Student: The target is small ribosomal subunit protein bS18 from Candidatus Levybacteria bacterium, possibly just one domain. Its site spans helices and loops bearing aromatic and basic side chains.

Target sequence: MKKKQFKRPARKISVPKECYFCKEEKEPWYSDVASLQKFVTDRGKIVGRLRNGLCARHQRRLTFAIKHARIIALMPYTQRD

Starting antibody Fv: VH: EVQLQQSGAELVKAGASVKLSCPASGLTITESDLHWVKQRPEQGLEWIGRILAGYGNIKFDPKFQGKATITADTSSNTAYLQLSSLTSEDTAVYYCARFFSLGLGYWGQGTTLTVSS VL: DIQMTQSSSSFSVSLGDRVTITCKATEDIGDELAWYQQKPGSAPRLLISGADTLHTGVPSRFSGSGSGKDYTLSITSLQTEDVATYYCQQFTDDVFTFGGGTKLEIK

In silico complex, binder last:
């Protein structure tokens, strides 16, 4: 009996055409972890603007919000394998 | 509409302690970042500290460590600033303010504290 | 701690002038900065958040600019009601210090 191997989907890398926070008409906030998590990697590193599509204004506020979320332990700091 | 209705003026003797209140309406303090700011007569603004009341997270300017205590009471939706061992240097207006999106966007009217000898 | 220096403590200005107020940080603050206006007897009022974002209800003659350590508040066509003291504040480290303030006075 052959064990069927699951293929993982290829990782798709696409840059959103529109800033998420502009489109959603909201601001990054430290307690809104669901929104903030969209912009960190599995290891907790903040995704840069070239890959996340955020405008400069919202990138500044996202970075600040994530720093505060980490301070109160709602989000992890960057981790190593 | 957000309202930070700070307590009224206080006259307190040197060496005593005082607890200033900042009752909030139009916001829930457990979801807010609340700051305290000092302004001595005819002087600039000094940041004292802030509280993330829903998480009990407090930060102070080191100059106020041992002088200031920041607390919140979630049941009354009120932030507090306590100042101990009062001296004439503590005579000032004390503001509470709400931080959001890289700015203190709403301020209480301030509480005037006068410390007498 | 990051210190904020406003090099001029006061300016004598005329109505209609373009006024530029500067604020310098001891370290790069990554545009994590706000500007406030304060009139005697009143609480401060937020003018600019995040170095360049005009706060709701603030007249468009106010603007903020700068990067790194050097930031500027500009007022075009100064009005009577703009006579006040102006403060910057940074949010980069754990201690959110204010600048010393810049007072505008009419000649």
């Amino acid at each position: 009996m052959k064990k069927k191997q699951f293929k993982r989907p290829a990782r798709k890398i696409s840059v959103p055409k529109e800033c998420y926070f502009c489109k959603e008409e909201k601001e990054p906030w430290y307690s809104d972890v669901a929104s903030l998590q969209k912009f960190v990697t599995d290891r907790g590193k903040i995704v840069g603007r070239l890959r996340n599509g955020l405008c400069a204004r919202h990138q500044r506020r996202l970075t600040f919000a994530i720093k505060h979320a980490r301070i109160i332990a709602l989000m992890p700091y960057t981790q190593r394998d | 509409e957000v309202q930070l209705q700070q307590s009224g003026a206080e006259l307190v003797k040197a060496g005593a302690s005082v607890k200033l209140s900042c009752p909030a309406s139009g916001l829930t303090i457990t979801e807010s970042d609340l700051h305290w700011v000092k302004q001595r007569p005819e002087q600039g603004l000094e940041w004292i500290g802030r509280i993330l009341a829903g998480y009990g997270n407090i930060k102070f300017d080191p100059k106020f460590q041992g002088k200031a205590t920041i607390t919140a009471d979630t049941s009354s939706n009120t932030a507090y600033l306590q100042l101990s061992s009062l001296t004439s240097e503590d005579t000032a207006v004390y503001y509470c303010a709400r931080f959001f999106s890289l700015g203190l966007g709403y301020w209480g009217q301030g509480t005037t504290l006068t410390v007498s000898s | 701690d990051i210190q904020m220096t406003q090099s001029s403590s006061s300016f004598s200005v005329s109505l209609g002038d373009r006024v530029t107020i500067t604020c310098k940080a001891t370290e790069d603050i990554g545009d994590e900065l706000a500007w406030y206006q304060q009139k005697p007897g009143s609480a401060p009022r937020l003018l600019i958040s995040g170095a360049d974002t005009l706060h709701t209800g603030v007249p468009s003659r106010f603007s903020g600019s700068g990067s790194g350590k050097d930031y500027t508040l500009s007022i075009t066509s100064l009005q009577t009601e703009d006579v006040a003291t102006y403060y910057c504040q940074q949010f980069t480290d754990d201690v959110f210090t204010f600048g010393g303030g810049t007072k505008l006075e009419i000649k």

Tutor: Every structure here, and every gain, loss or tie, is a computational estimate rather than a measurement. Numbering is sequential along each chain. Antibody residues are marked heavy-chain or light-chain; the rest are the target's. Each round is compared with the baseline, the best design so far.

Student: If we swap in heavy-chain Y55F, F99Y and L102I, does the antibody hold on differently?

Tutor: Yes, its predicted hold is far weaker. Originally, heavy-chain Y55 lies against Y30, I72 and L74, while heavy-chain F99 and L102 both meet F64. The variant has no reliable pose, and no single mutation can be blamed.

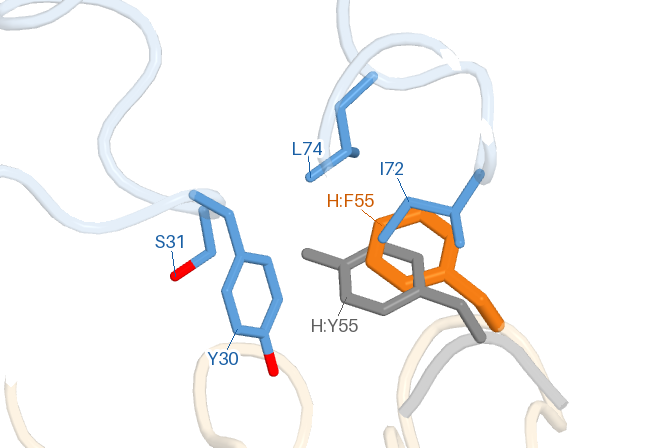
Heavy-chain Y55F near Y30, S31, I72 and L74, with the old side chain gray, the new one orange and target residues blue. Dashes in these pictures mark polar contacts in a single prediction; the text counts only contacts that most of the models share.

Student: Does heavy-chain L52I raise, lower or preserve binding?

Tutor: It is predicted to preserve it. Isoleucine keeps leucine's contact with Y30 and also reaches I72, without clear benefit, so the baseline stays.

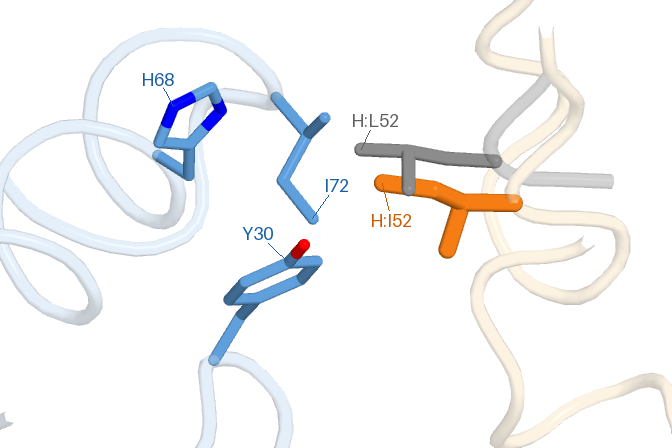
Heavy-chain L52I near Y30, H68 and I72.

Student: What happens if we go with heavy-chain S101G?

Tutor: Predicted binding weakens. Serine hydrogen-bonds to E27 and R61, and losing its hydroxyl may be the cost here, though the variant cannot be placed with confidence.

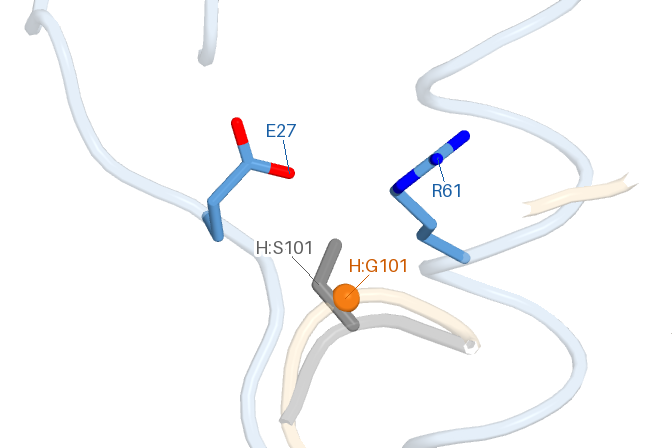
Heavy-chain S101G with E27 and R61.

Student: Does heavy-chain L52V with light-chain E32D and F91P improve the fit?

Tutor: No, modelled binding worsens. The original residues respectively touch Y30, form a salt bridge with K67 and rest against F64. Smaller replacements might fall short of those partners, but the pose is uncertain and their effects are inseparable.

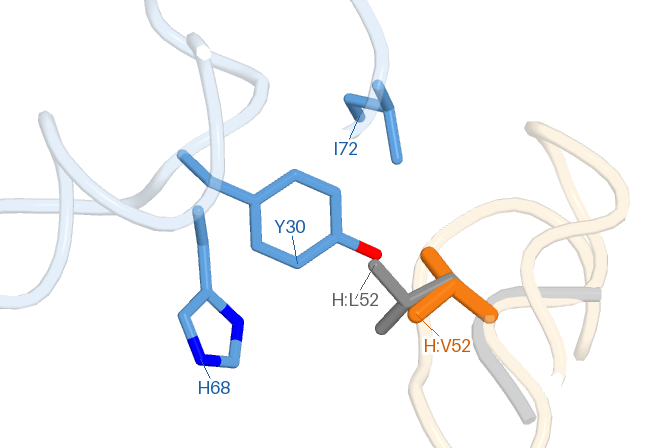
Heavy-chain L52V laid onto the earlier pose, near Y30, H68 and I72.

Student: If we swap in light-chain G30L, does the hold change?

Tutor: Yes, it is predicted to loosen. Glycine only grazes R60, and leucine's placement is unresolved, so the contacts offer no explanation.

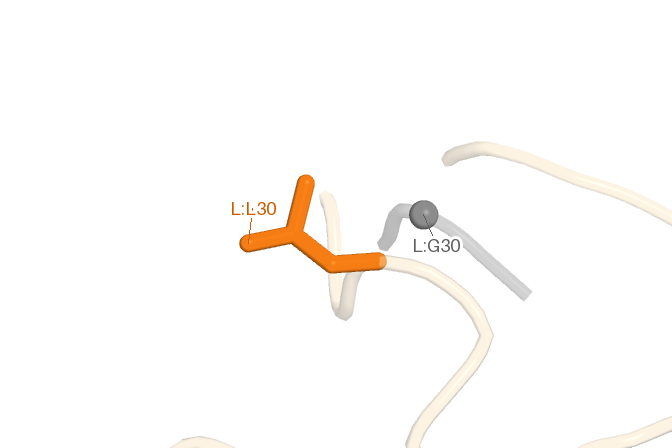
Light-chain G30L, with no target residue close enough to draw.

Student: Does light-chain T92Y raise, lower or preserve binding?

Tutor: It lowers computed binding. Threonine just brushes K67. A bulky ring may be hard to accommodate, but there is no dependable pose to check.

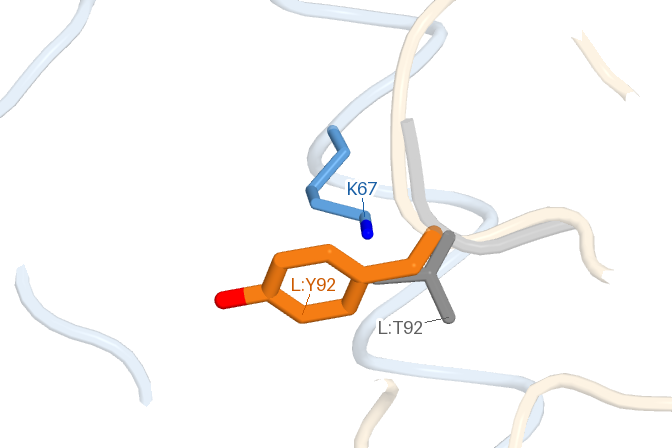
Light-chain T92Y beside K67.

Student: What happens with heavy-chain R50L?

Tutor: Predicted binding gets far weaker. Arginine makes only marginal contact with H68, and the variant's pose is unclear, leaving so large a loss unexplained.

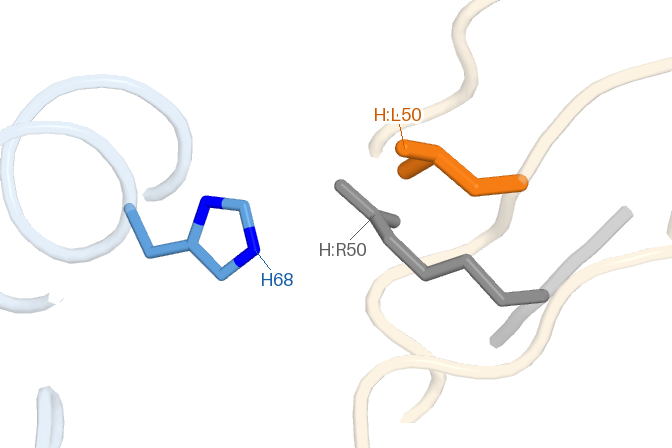
Heavy-chain R50L beside H68.

Student: Does light-chain D52L improve complementarity?

Tutor: No, expected binding worsens sharply. Aspartate forms a salt bridge with R60, which uncharged leucine cannot. That probably matters, although the variant lacks a trustworthy pose. The starting design remains the baseline.

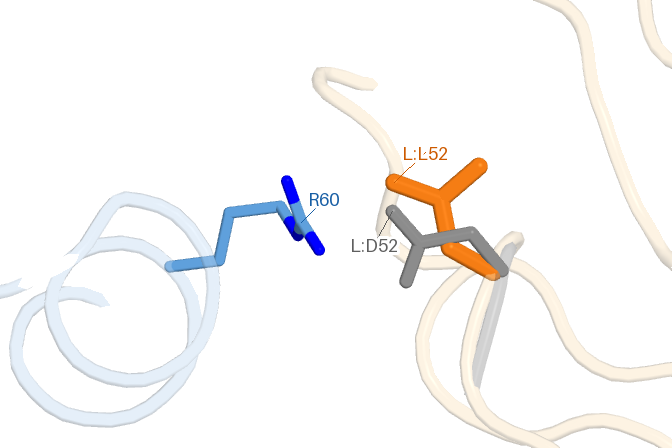
Light-chain D52L laid onto the earlier pose, beside R60.

Student: If we swap in heavy-chain F99P and S101G with light-chain G30L, does the hold differ?

Tutor: Yes, it is predicted to hold far better, and all three enter the baseline. The pose shifts. Heavy-chain P99 sits against W29, whereas phenylalanine met F64. Light-chain L30 now covers F64, and heavy-chain G101 skims E27 and W29 without serine's hydrogen bonds.

Elsewhere, heavy-chain D33 gains hydrogen bonds to W29 and Y30, plus packing against Y30. Heavy-chain Y55 leaves Y30 and I72, and heavy-chain N57 loses its packing against I72. Two of these mutations were unfavorable alone, so the benefit seems to depend on the combination, perhaps because proline and glycine reshape the heavy-chain CDR3 loop.

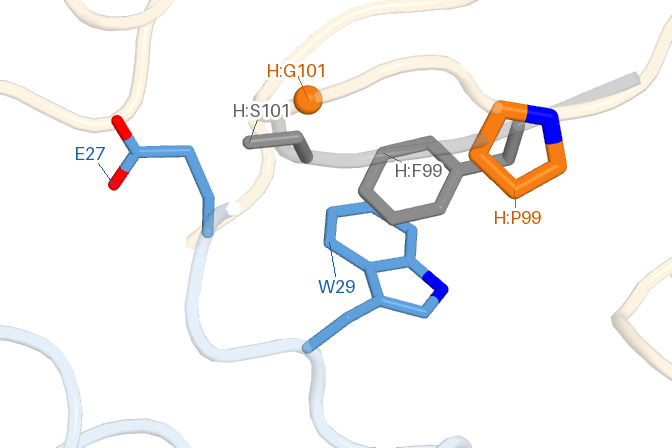
Heavy-chain S101G and F99P near E27 and W29, with the old binder laid onto the new pose.

Student: Does heavy-chain L52E raise, lower or preserve binding?

Tutor: It lowers predicted binding greatly. Leucine now nestles among Y30, S31 and L74. A charge probably suits that largely nonpolar patch poorly, though the variant has no settled placement.

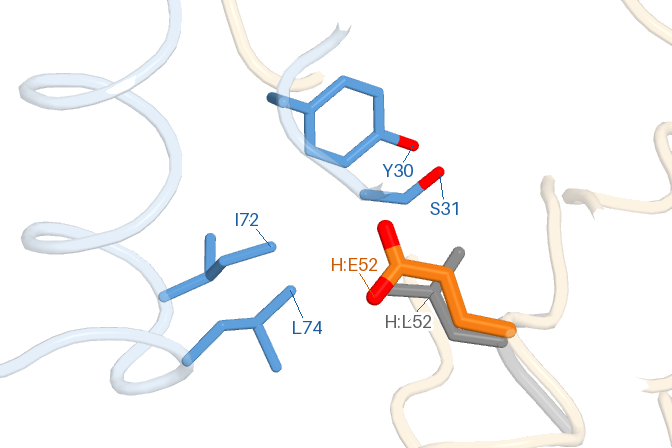
Heavy-chain L52E laid onto the earlier pose, near Y30, S31, I72 and L74.

Student: What happens if we choose heavy-chain L102I?

Tutor: Computed binding is roughly unchanged. Both isomers contact E27, W29 and R61, suggesting either hydrophobic shape serves. Leucine stays.

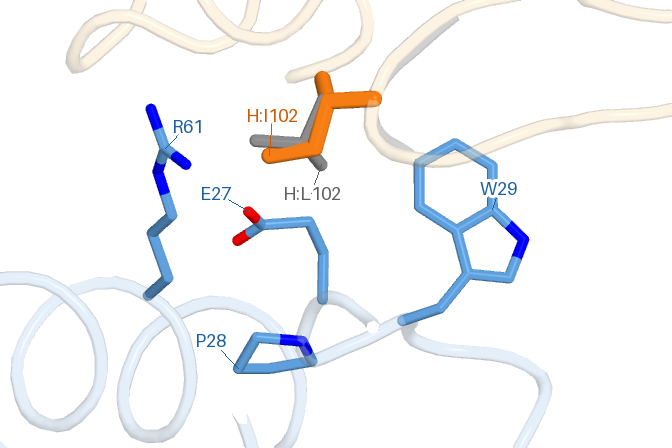
Heavy-chain L102I with E27, P28, W29 and R61.

Student: Does light-chain E32Q improve the fit?

Tutor: Yes, predicted binding improves, and it joins the baseline. Glutamate hardly reaches F64, while glutamine packs against it. A neutral amide is probably easier to bury beside that ring than a charged carboxylate.

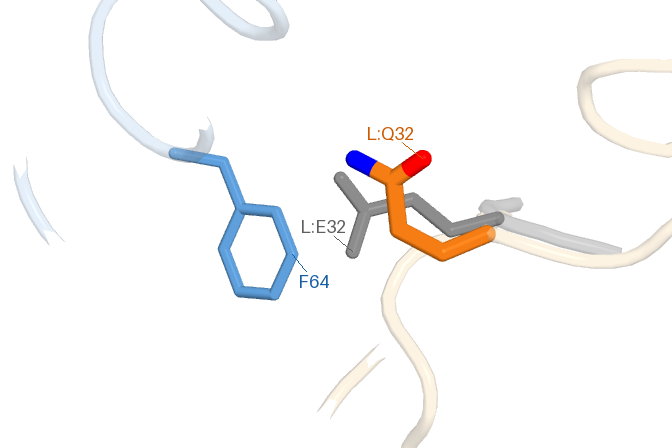
Light-chain E32Q beside F64.

Student: With heavy-chain S32G and Y55N plus light-chain F96W, does the antibody hold on differently?

Tutor: Yes, its modelled hold is far weaker. Heavy-chain position 32 grazes S31 either way. Heavy-chain Y55 lay against V33 and L74, but asparagine only brushes L74. Light-chain W96 meets W29 instead of Y30 and H68.

Light-chain T53 gains a hydrogen bond to R61, but heavy-chain R50 and N57 lose theirs to Y30 and the I72 backbone, and heavy-chain L52 leaves S31. Lost aromatic packing may contribute, though no mutation is isolated.

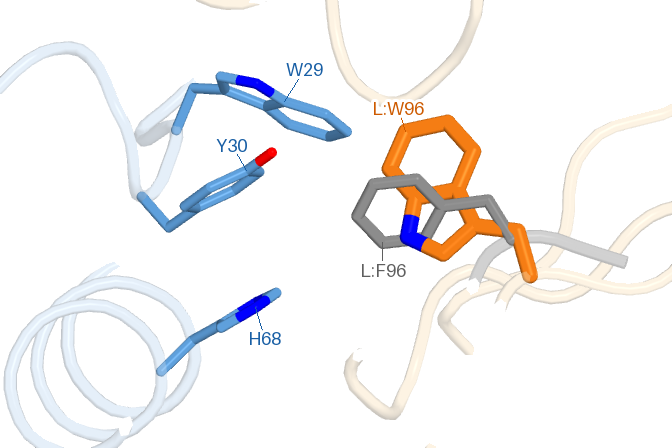
Light-chain F96W with W29, Y30 and H68.

Student: On this baseline, does heavy-chain L52I raise, lower or preserve binding?

Tutor: It raises predicted binding and is kept. Isoleucine retains S31 but gives up Y30 and L74. Heavy-chain D33 gains packing against S31, and light-chain T53 gains a hydrogen bond to R61. Hydrogen bonds from heavy-chain R50 to Y30 and from the light-chain G50 backbone to R61 disappear. These trades don't clearly explain the gain, but the earlier tie suggests that the surroundings decide this mutation's value.

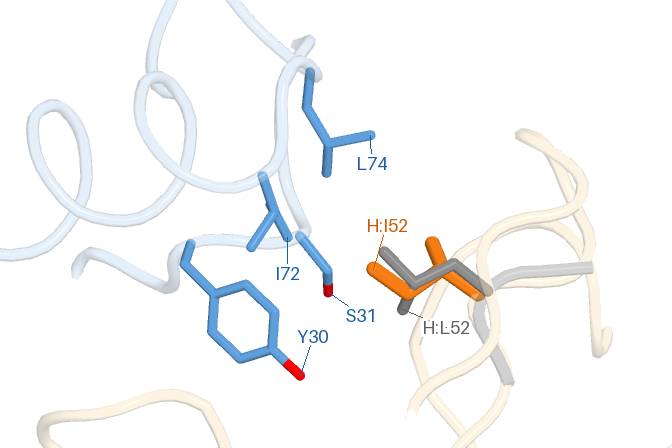
Heavy-chain L52I near Y30, S31, I72 and L74.

Student: What happens with heavy-chain N57K?

Tutor: Expected binding stays about level, so asparagine remains. Both side chains hydrogen-bond to the I72 backbone, which may be what matters. Lysine also touches L74, and heavy-chain R50 regains its bond to Y30, without evident benefit.

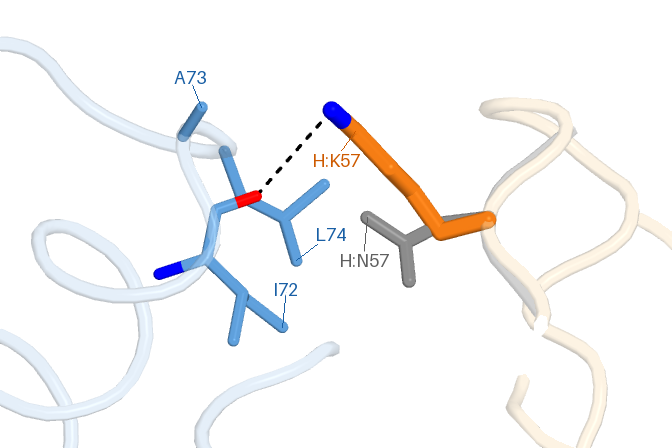
Heavy-chain N57K with I72, A73 and L74.

Student: Does heavy-chain P99V with light-chain L30M and D52Q improve complementarity?

Tutor: No, predicted binding is far worse. Valine still meets W29 and methionine still meets F64, but light-chain Q52 merely grazes R57, where aspartate formed salt bridges with R57 and R61. Heavy-chain D33 also loses packing against Y30, and light-chain D94 against I72. The missing charge is a plausible cause, echoing light-chain D52L, but is not isolated here.

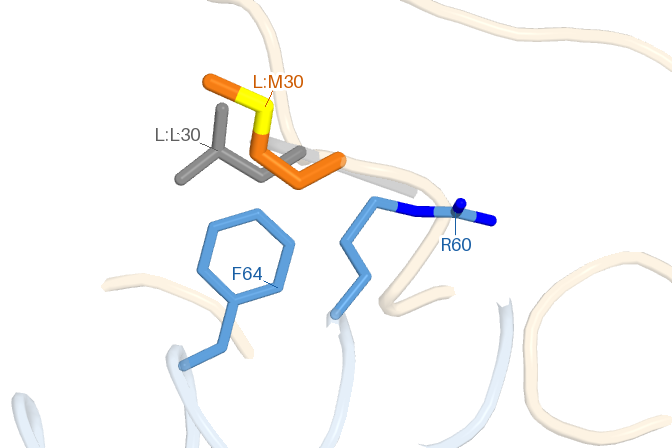
Light-chain L30M near R60 and F64.

Student: If we swap in heavy-chain S32P and P99T with light-chain D94W, does the hold change?

Tutor: Yes, the computed hold weakens greatly. Heavy-chain P32 adds packing against W29 and S31 and a backbone hydrogen bond to S31, while heavy-chain T99 keeps W29. Light-chain W94 touches H68 and I71, giving up aspartate's hydrogen bond to H68 and contact with I72.

Heavy-chain R50 bonds to Y30 and light-chain T92 reaches F64, but heavy-chain D33 loses packing against W29 and Y30, and light-chain D52 loses its R61 salt bridge. The losses apparently outweigh the gains, with no single mutation identifiable as the cause.

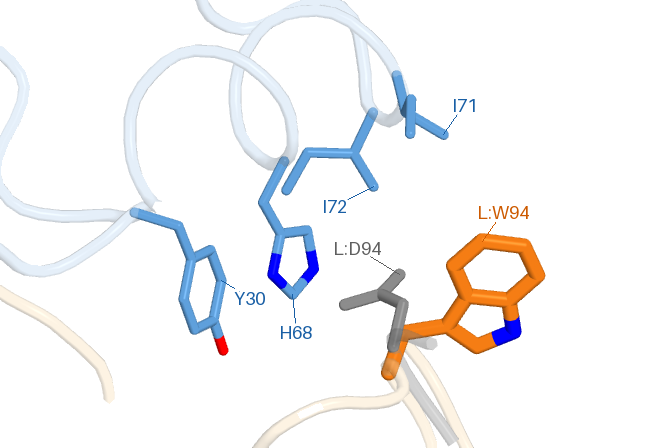
Light-chain D94W with Y30, H68, I71 and I72.

Student: Does heavy-chain L102R with light-chain T53H and F91L raise, lower or preserve binding?

Tutor: It lowers predicted binding steeply. Heavy-chain R102 keeps contact with E27, W29 and R61, but brings its positive charge close to R61's. Light-chain H53 loses threonine's hydrogen bond to R61, and light-chain D52 loses its salt bridge there. Light-chain L91 still touches W29. Disruption around R61 seems a likely reason, though the mutations' shares are unknown.

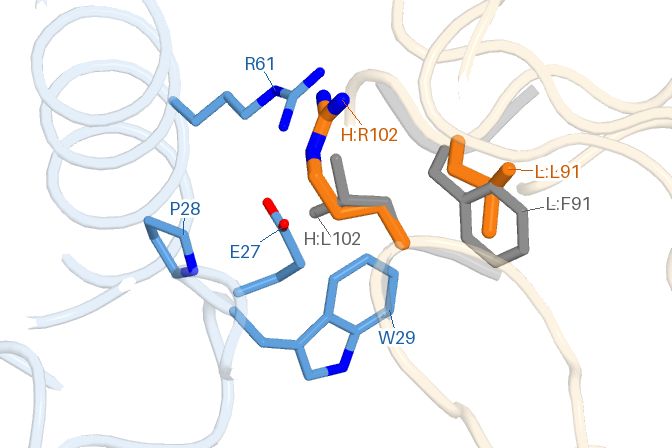
Heavy-chain L102R and light-chain F91L near E27, P28, W29 and R61.

Student: Which design comes out best overall?

Tutor: The one carrying heavy-chain L52I, F99P and S101G with light-chain G30L and E32Q. It is predicted to bind far better than the start, with a confidently modelled interface.

Its sequence: VH: EVQLQQSGAELVKAGASVKLSCPASGLTITESDLHWVKQRPEQGLEWIGRIIAGYGNIKFDPKFQGKATITADTSSNTAYLQLSSLTSEDTAVYYCARPFGLGLGYWGQGTTLTVSS VL: DIQMTQSSSSFSVSLGDRVTITCKATEDILDQLAWYQQKPGSAPRLLISGADTLHTGVPSRFSGSGSGKDYTLSITSLQTEDVATYYCQQFTDDVFTFGGGTKLEIK

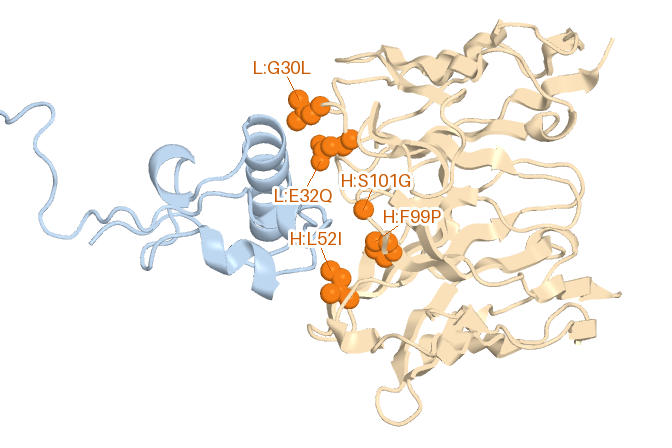
The final complex, with the target pale blue, the binder pale orange and side chains that differ from the start as orange spheres.

Student: What does this target want from a binder?

Tutor: The predictions favor uncharged packing around its aromatic residues: heavy-chain P99 and light-chain F91 against W29, joined by leucine or isoleucine at heavy-chain 102; light-chain L30 and Q32 against F64; and light-chain F96 against Y30 and H68. Heavy-chain I52 rests on S31, and aromatic heavy-chain Y55 covers V33 and L74. Heavy-chain P99 and G101 and light-chain L30 are supported as a set.

They also favor acidic partners for the arginines: light-chain D31 for R60, and light-chain D52 for R57 and R61. Hydrogen bonds link heavy-chain D33 to W29, Y30 and S31, heavy-chain N57 to the I72 backbone, light-chain T53 to R61, and light-chain D94 to H68, though several of these roles rest on modelled contacts alone.

Single mutations argue against glutamate at heavy-chain 52 and, in the starting design, against tyrosine at light-chain 92 or leucine replacing heavy-chain R50 or light-chain D52. Combined mutations suggest, less firmly, avoiding positive charge beside R61.